The surface this nanobody covers is a largely helical patch on a ferric uptake regulator family protein from Parapedobacter. Aromatic and aliphatic side chains lie there among polar and charged ones, and nearby loops and a strand complete the site.

The target's sequence is: MINQDQEIGQHQRDAVADICTMIRARGLQINQPRKAVIRALVGQKQAVTAEALWINIRLTYRISISAVYNNLNLLVKEGVAEKMVNEGTKSTYRIKPDFTIHGPQSS

The starting nanobody is: QVQLQESGGGLVQAGGSLRLSCVASGRTIKHDLMVWFRQAPGKERKFVAAIYLDITDYAESVKGRFTISRDNAKNTVHLQMNSLKPEDTAVYYCHSFDVVTQDGYWGKGTQVTVSS

Residues are numbered sequentially along each chain, not by an antibody scheme. Every structure described here, and every gain, loss or lack of change, is a computed estimate and not a measurement. Each mutant is built on and compared with the parent, meaning the best design so far. Mutations are always in the binder.

The first mutant, Phe97→Glu/Val99→Phe, changes two CDR3 residues. Phe97 rests against the target's Glu51 and Ile55, and Val99 meets the same isoleucine. Predicted affinity decreases sharply, and no reliable bound arrangement emerges. A carboxylate near the target's Glu51 could be repelled, and a ring at position 99 may be too bulky, but the pair does not separate these effects.

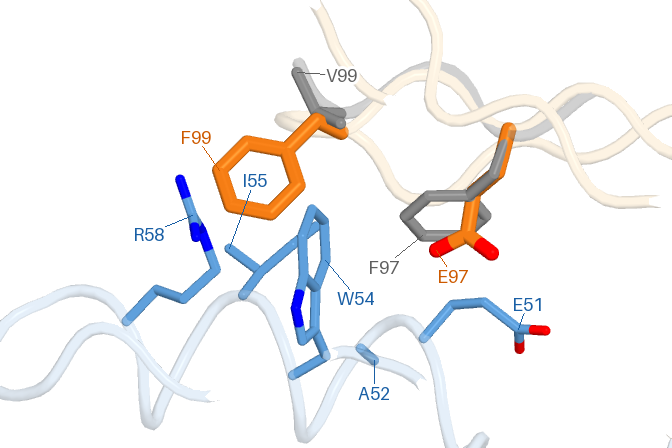
Phe97→Glu/Val99→Phe is laid onto the parent's pose, with old side chains in gray, new ones in orange, and the target's Glu51, Ala52, Trp54, Ile55 and Arg58 in blue. Here and below, any dashes link polar atoms that lie close in one sampled model; the discussion ignores those that don't recur across predictions.

Val99→Gln changes only the valine that leans on the target's Ile55. It is predicted to be very damaging, and the binder can no longer be placed with confidence. Valine offers a compact hydrocarbon surface, which probably suits an isoleucine better than a longer, flexible amide does.

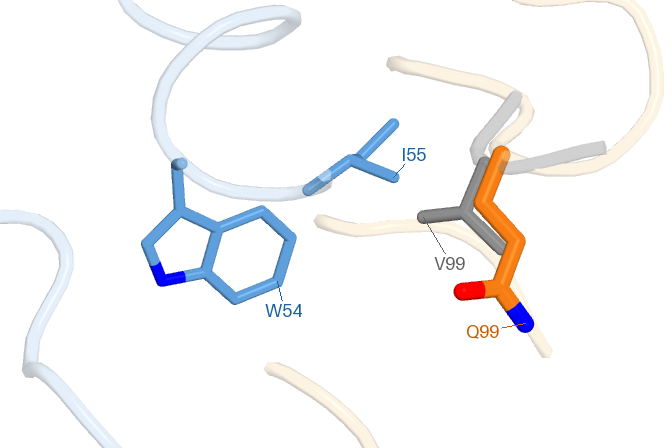
Val99→Gln is shown on the parent's pose beside the target's Trp54 and Ile55.

Phe97→Tyr adds a hydroxyl to the ring that contacts the target's Glu51 and Ile55. The result is a large decrease in predicted affinity, with no dependable model of the complex. The hydroxyl may lack room, or may lose its water without finding a hydrogen-bond partner. A swap that looks conservative in sequence need not be so at an interface.

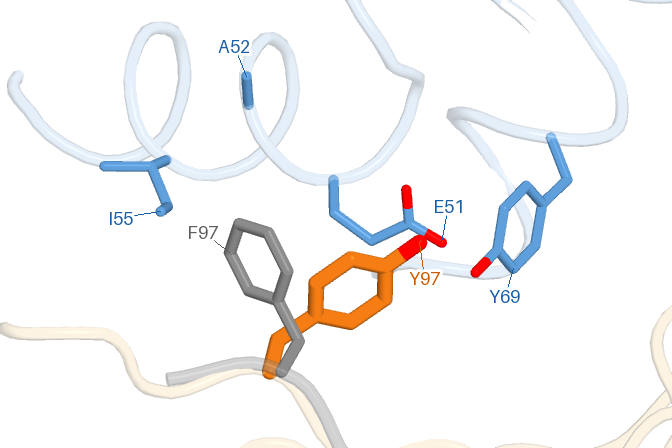
Phe97→Tyr is overlaid on the parent's pose near the target's Glu51, Ala52, Ile55 and Tyr69.

Val99→Trp puts the largest aromatic side chain where valine touches the target's Ile55. This is predicted to be severely damaging and leaves the binding geometry uncertain. Since tryptophan is largely hydrophobic, size and shape probably matter at this position as well as polarity.

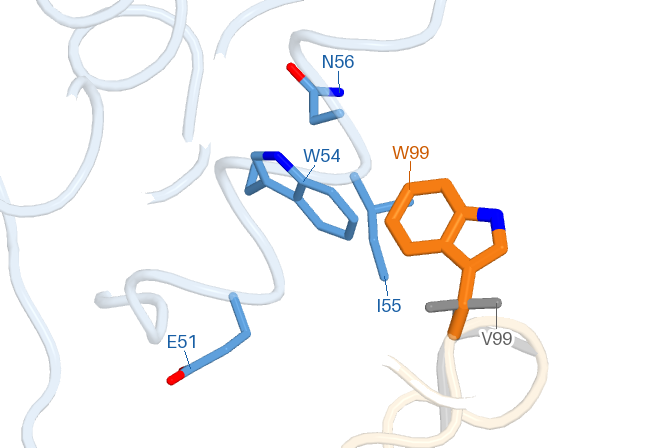
Val99→Trp is placed on the parent's pose with the target's Glu51, Trp54, Ile55 and Asn56.

Leu33→Phe/Phe97→Leu exchanges two side chains between CDR1 and CDR3. Leu33 sits against the target's Glu51, Trp54 and Ile65, while Phe97 covers its Glu51 and Ile55. Predicted affinity decreases steeply, and the mutant has no trustworthy pose. Overall composition is unchanged, so placement seems to count: the new ring may crowd one spot, the leucine may underfill the other, or both.

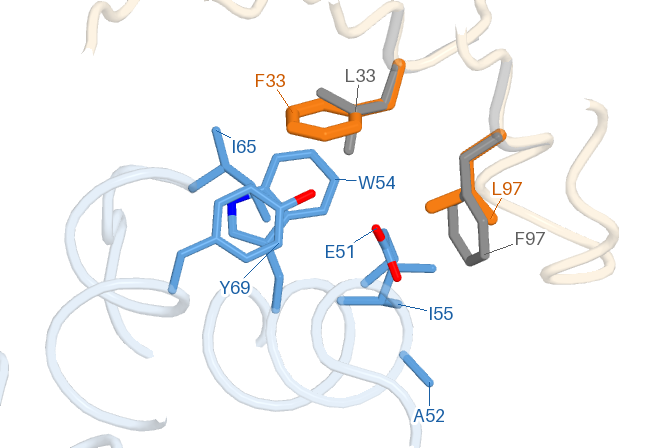
Leu33→Phe/Phe97→Leu is laid onto the parent's pose among the target's Glu51, Trp54, Ile55 and Ile65.

Asp57→Leu alters a CDR2 residue that hydrogen-bonds to the target's Ser64 and Ser66 and to the backbone of its Ile65 and Ser66, while also packing against those last two. The mutation is predicted to be highly damaging, with no clear docking position. Leucine is roughly the shape of aspartate, but its side chain cannot form hydrogen bonds, which is the likely cost.

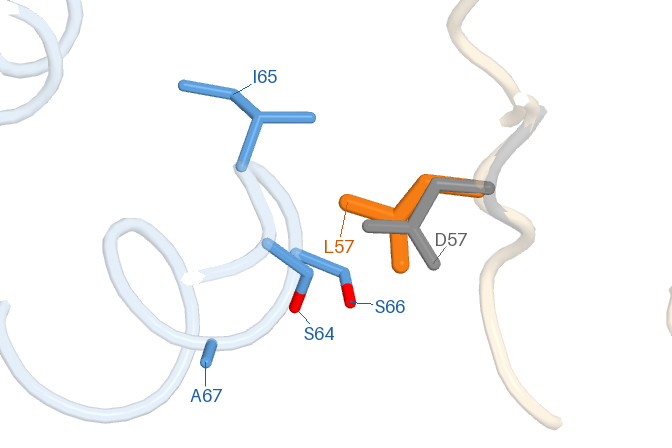
Asp57→Leu is shown on the parent's pose next to the target's Ser64, Ile65, Ser66 and Ala67.

Asp57→Gln offers that same serine-rich stretch an amide in place of the carboxylate. Again predicted affinity decreases greatly, and the complex is poorly defined. Glutamine can hydrogen-bond, but it is neutral and one carbon longer. Together, the two substitutions suggest that this site depends on aspartate's short reach, its charge, or both.

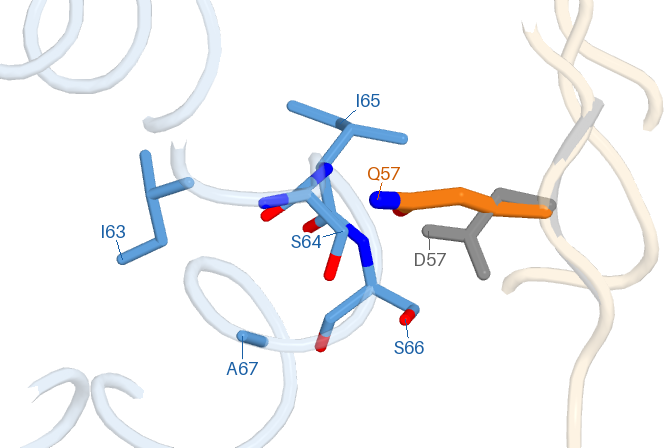
Asp57→Gln is overlaid on the parent's pose along the target's Ile63 to Ala67.

His95→Asn replaces a residue at the start of CDR3 that only grazes the target's Glu51. It is predicted to be strongly damaging, and no convincing pose is found. So slight a contact does not explain the loss. The histidine might help support the shape of CDR3, but that is conjecture.

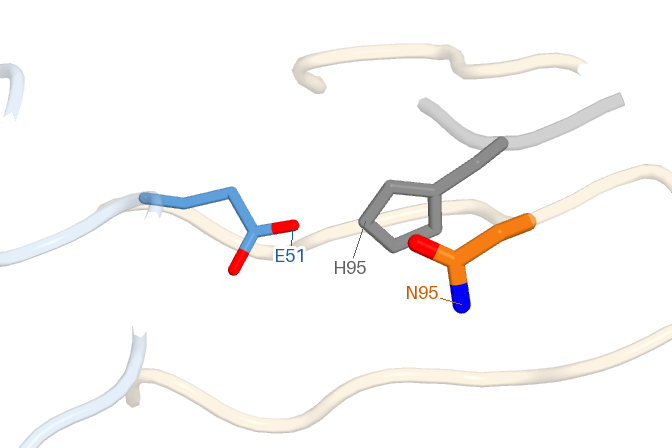
His95→Asn is shown with the target's Glu51.

Val99→Pro puts a small cyclic residue where valine meets the target's Ile55. Predicted affinity decreases, though less than with glutamine or tryptophan, and the pose is again uncertain. Proline stays compact and nonpolar, which may soften the loss, but it restricts the backbone and could bend the loop unfavorably.

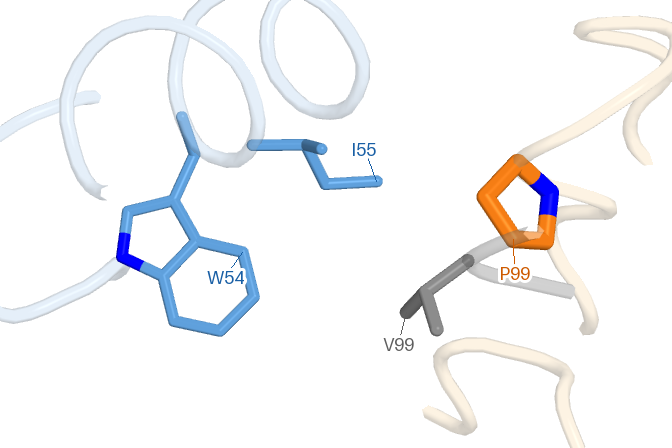
Val99→Pro appears beside the target's Trp54 and Ile55.

Phe97→Tyr/Gln102→Lys changes two CDR3 residues that contact the target's Ile55, with Phe97 also touching its Glu51. The pair is predicted to be very damaging and yields no reliable complex. Tyrosine alone already carries a large penalty, so little can be said of the lysine except that it does not rescue the mutant.

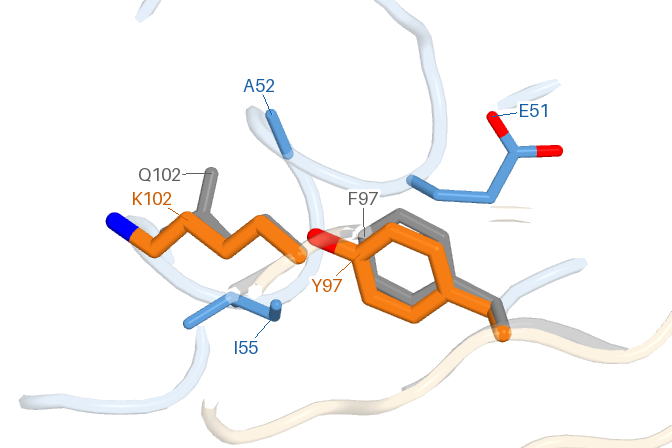
Phe97→Tyr/Gln102→Lys is placed on the parent's pose near the target's Glu51, Ala52 and Ile55.

Ile55→Glu concerns the binder's own Ile55, in CDR2, which makes no steady contact with the target. The mutation is predicted to be advantageous. The new glutamate forms salt bridges with the target's Arg58, on a helix, and Arg62, in a loop, although the binder's Asp57 loses its packing against the target's Ile65 in this model. The gain probably comes from giving an unengaged position a charge that complements both arginines. This mutant becomes the parent.

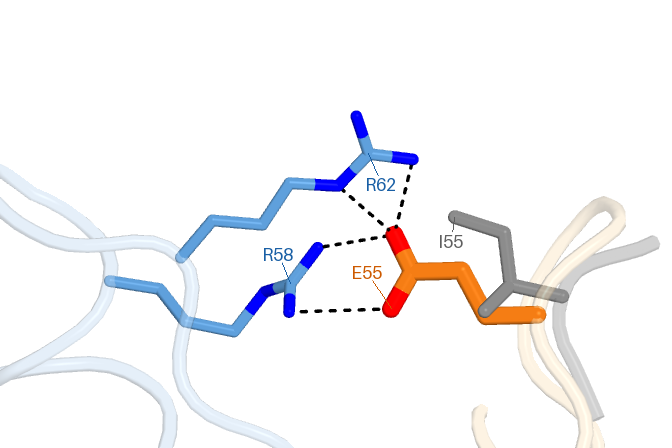
The binder's Ile55→Glu is shown with the target's Arg58 and Arg62.

His31→Asn/Gly104→His changes one residue in CDR1 and one in CDR3, neither in consistent contact with the target. Predicted affinity increases. Asn31 remains unengaged, but His104 lies against the target's Thr49, Glu51 and Lys90, and the binder's His95 now packs against that glutamate too. A ring can cover surface that glycine cannot reach, making His104 the likelier contributor, although neither mutation is tested alone. Both are carried forward.

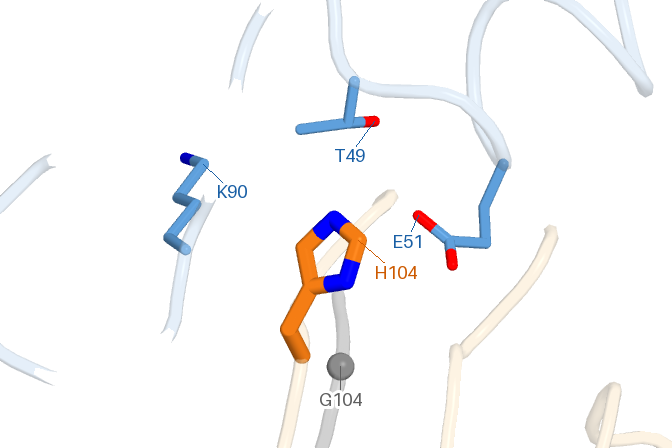
Gly104→His is shown among the target's Thr49, Glu51 and Lys90.

Gln102→Leu changes a CDR3 residue that, in the current parent, only brushes the target's Ala52. It is predicted to be advantageous. The leucine makes just a glancing contact with the target's Ile55, so the contacts do not account for the gain. A nonpolar side chain may simply be more at home beside this hydrophobic patch. Leu102 joins Asn31, Glu55 and His104 in the parent.

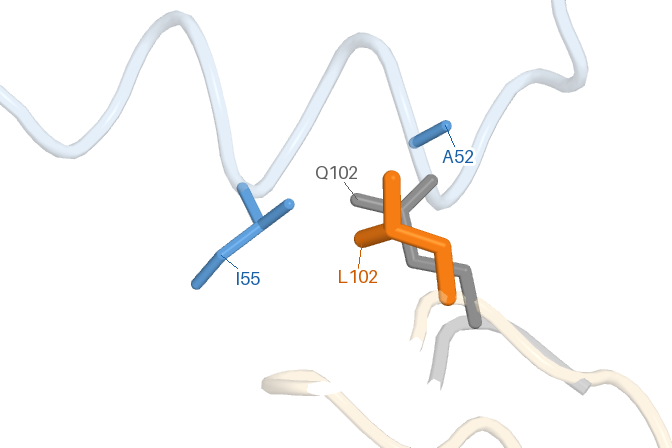
Gln102→Leu appears near the target's Ala52 and Ile55.

Phe97→Met/His104→Asn replaces two CDR3 rings. Phe97 now rests on the target's Glu51, Ala52 and Ile55, while His104 hydrogen-bonds to the target's Thr49 and packs against it and Glu51. Predicted affinity decreases markedly. Met97 keeps the contacts with Glu51 and Ile55 but not Ala52, and Asn104 scarcely reaches the target's Lys90. Elsewhere, the binder's Phe37 loses its packing on the target's Tyr69, its His95 trades packing on Glu51 for a hydrogen bond to Lys90, and its Glu44 picks up the target's Val85. These new contacts apparently cannot make up for the fit of the two rings.

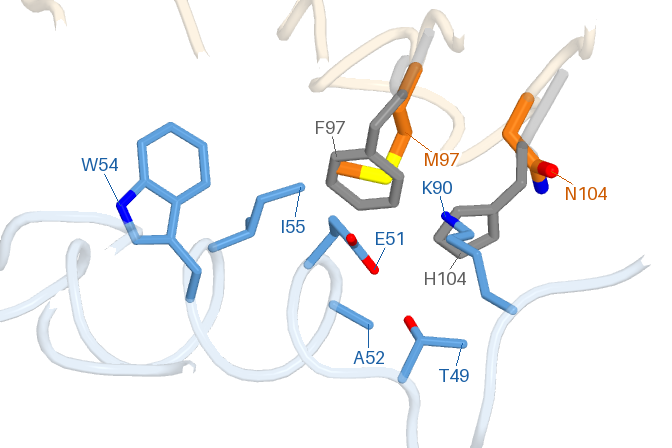
Phe97→Met/His104→Asn is shown with the target's Thr49, Glu51, Ala52, Ile55 and Lys90.

In Phe97→Asn/Val99→Tyr, the phenylalanine being replaced touches the target's Glu51, Ala52 and Ile55, and the valine touches its Trp54 and Ile55. This mutant is predicted to be severely damaging. Of those partners, Asn97 keeps only Glu51 and Tyr99 only Ile55. The binder's Leu102 settles against that isoleucine, but His104 loses its hydrogen bond and packing at the target's Thr49 and Glu51. Changes at unmutated positions suggest that CDR3 shifts as a unit, though the blame cannot be divided between the mutations.

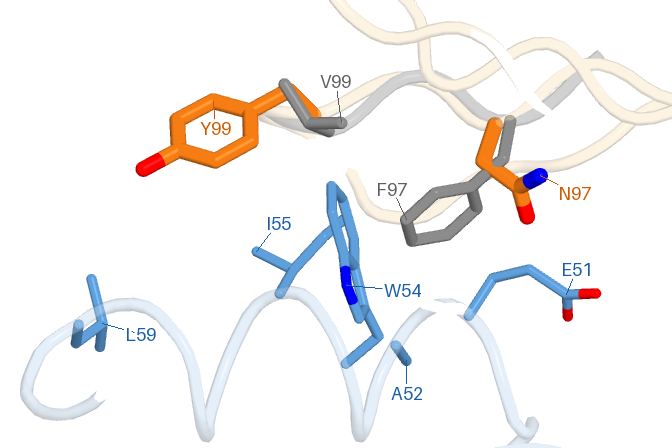
Phe97→Asn/Val99→Tyr is shown beside the target's Glu51, Ala52, Trp54, Ile55 and Leu59.

Tyr52→Trp enlarges a CDR2 aromatic that lies against the target's Trp54 and Arg58. It is predicted to be tolerated, with essentially no change, and the parent keeps its tyrosine. Tryptophan preserves both contacts and adds the target's Ile55. Either ring presumably supplies the flat face that suits an indole and an arginine, and an extra contact need not bring an advantage.

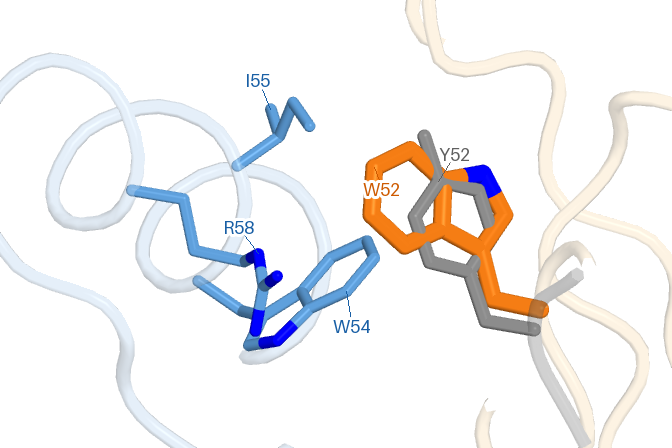
Tyr52→Trp appears with the target's Trp54, Ile55 and Arg58.

Phe97→Met, now on its own, replaces the ring over the target's Glu51, Ala52 and Ile55. Predicted affinity decreases. Methionine holds the first two contacts but loses the isoleucine, while the binder's Leu102 gains packing on the target's Ala52 and its Trp106 hydrogen-bonds to the backbone of the target's Thr89. A flexible chain probably fills this space less well than a phenyl ring. The loss is smaller than with Phe97→Met/His104→Asn, which implies that removing His104 does additional harm in that pair.

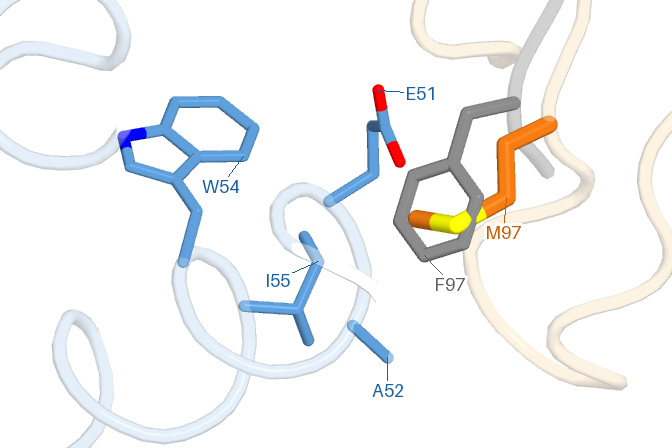
Phe97→Met is shown against the target's Glu51, Ala52, Trp54 and Ile55.

Leu33→Thr/Tyr52→Ala shortens two side chains that meet the target's Trp54. Leu33 also touches the target's Glu51 and Ile65, and Tyr52 its Arg58. A large decrease in predicted affinity follows, with no dependable pose. Stripping nonpolar surface from around the tryptophan is a plausible cause, although each mutation's share is unknown.

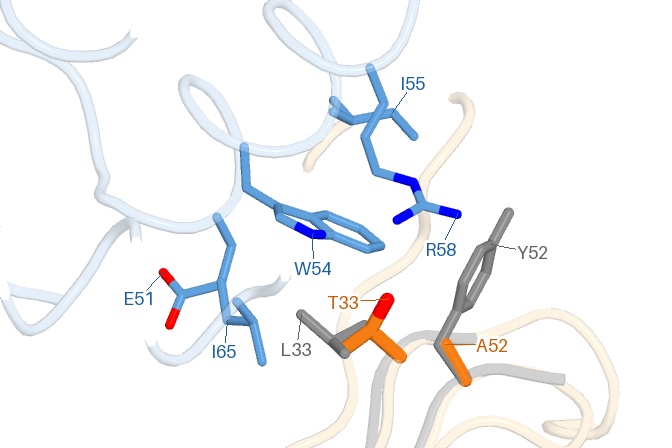
Leu33→Thr/Tyr52→Ala is laid onto the parent's pose near the target's Glu51, Trp54, Arg58 and Ile65.

The best design overall carries His31→Asn/Ile55→Glu/Gln102→Leu/Gly104→His. Its predicted affinity is far higher than that of the starting nanobody, and its interface is modelled with confidence.

Its sequence is: QVQLQESGGGLVQAGGSLRLSCVASGRTIKNDLMVWFRQAPGKERKFVAAIYLDETDYAESVKGRFTISRDNAKNTVHLQMNSLKPEDTAVYYCHSFDVVTLDHYWGKGTQVTVSS

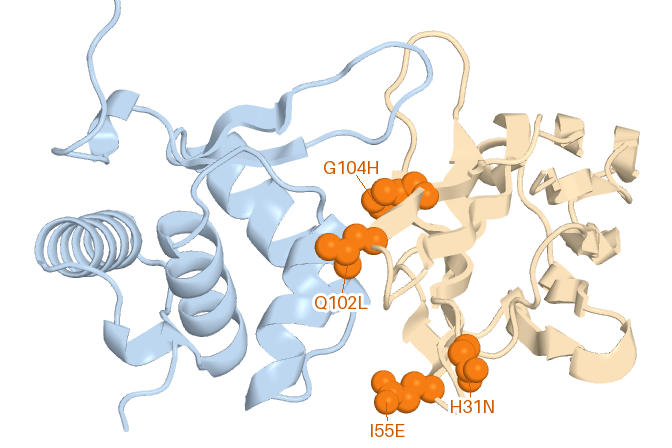
The whole final complex is shown with the target in pale blue, the binder in pale orange, and the side chains that differ from the start as orange spheres.

Against this target, the predictions favor closely fitted nonpolar side chains over the helix bearing Glu51, Ala52, Trp54 and Ile55. In the binder, that means phenylalanine at 97, compact valine at 99, and tyrosine or tryptophan at 52. Leucine at 33 appears to belong with them, though it is only changed in pairs, and leucine is preferred to glutamine at the fringe position 102. The binder's framework adds Phe37 and Phe47 against the target's Tyr69, and Glu44 in a salt bridge with the target's Lys83, none of them tested by mutation.

Around this center, the predictions favor specific polar partners: aspartate at 57 for the target's Ser64 and Ser66, glutamate at 55 for its Arg58 and Arg62, histidine at 104 for its Thr49 and Glu51, and histidine retained at 95. They argue against making position 99 bulky, polar or proline, exchanging Phe97 even for tyrosine or methionine, trimming positions 33 and 52 together, or replacing Asp57 with a neutral side chain. The predicted gains come from leaving the established contacts in place and changing positions that previously touch the target little or not at all.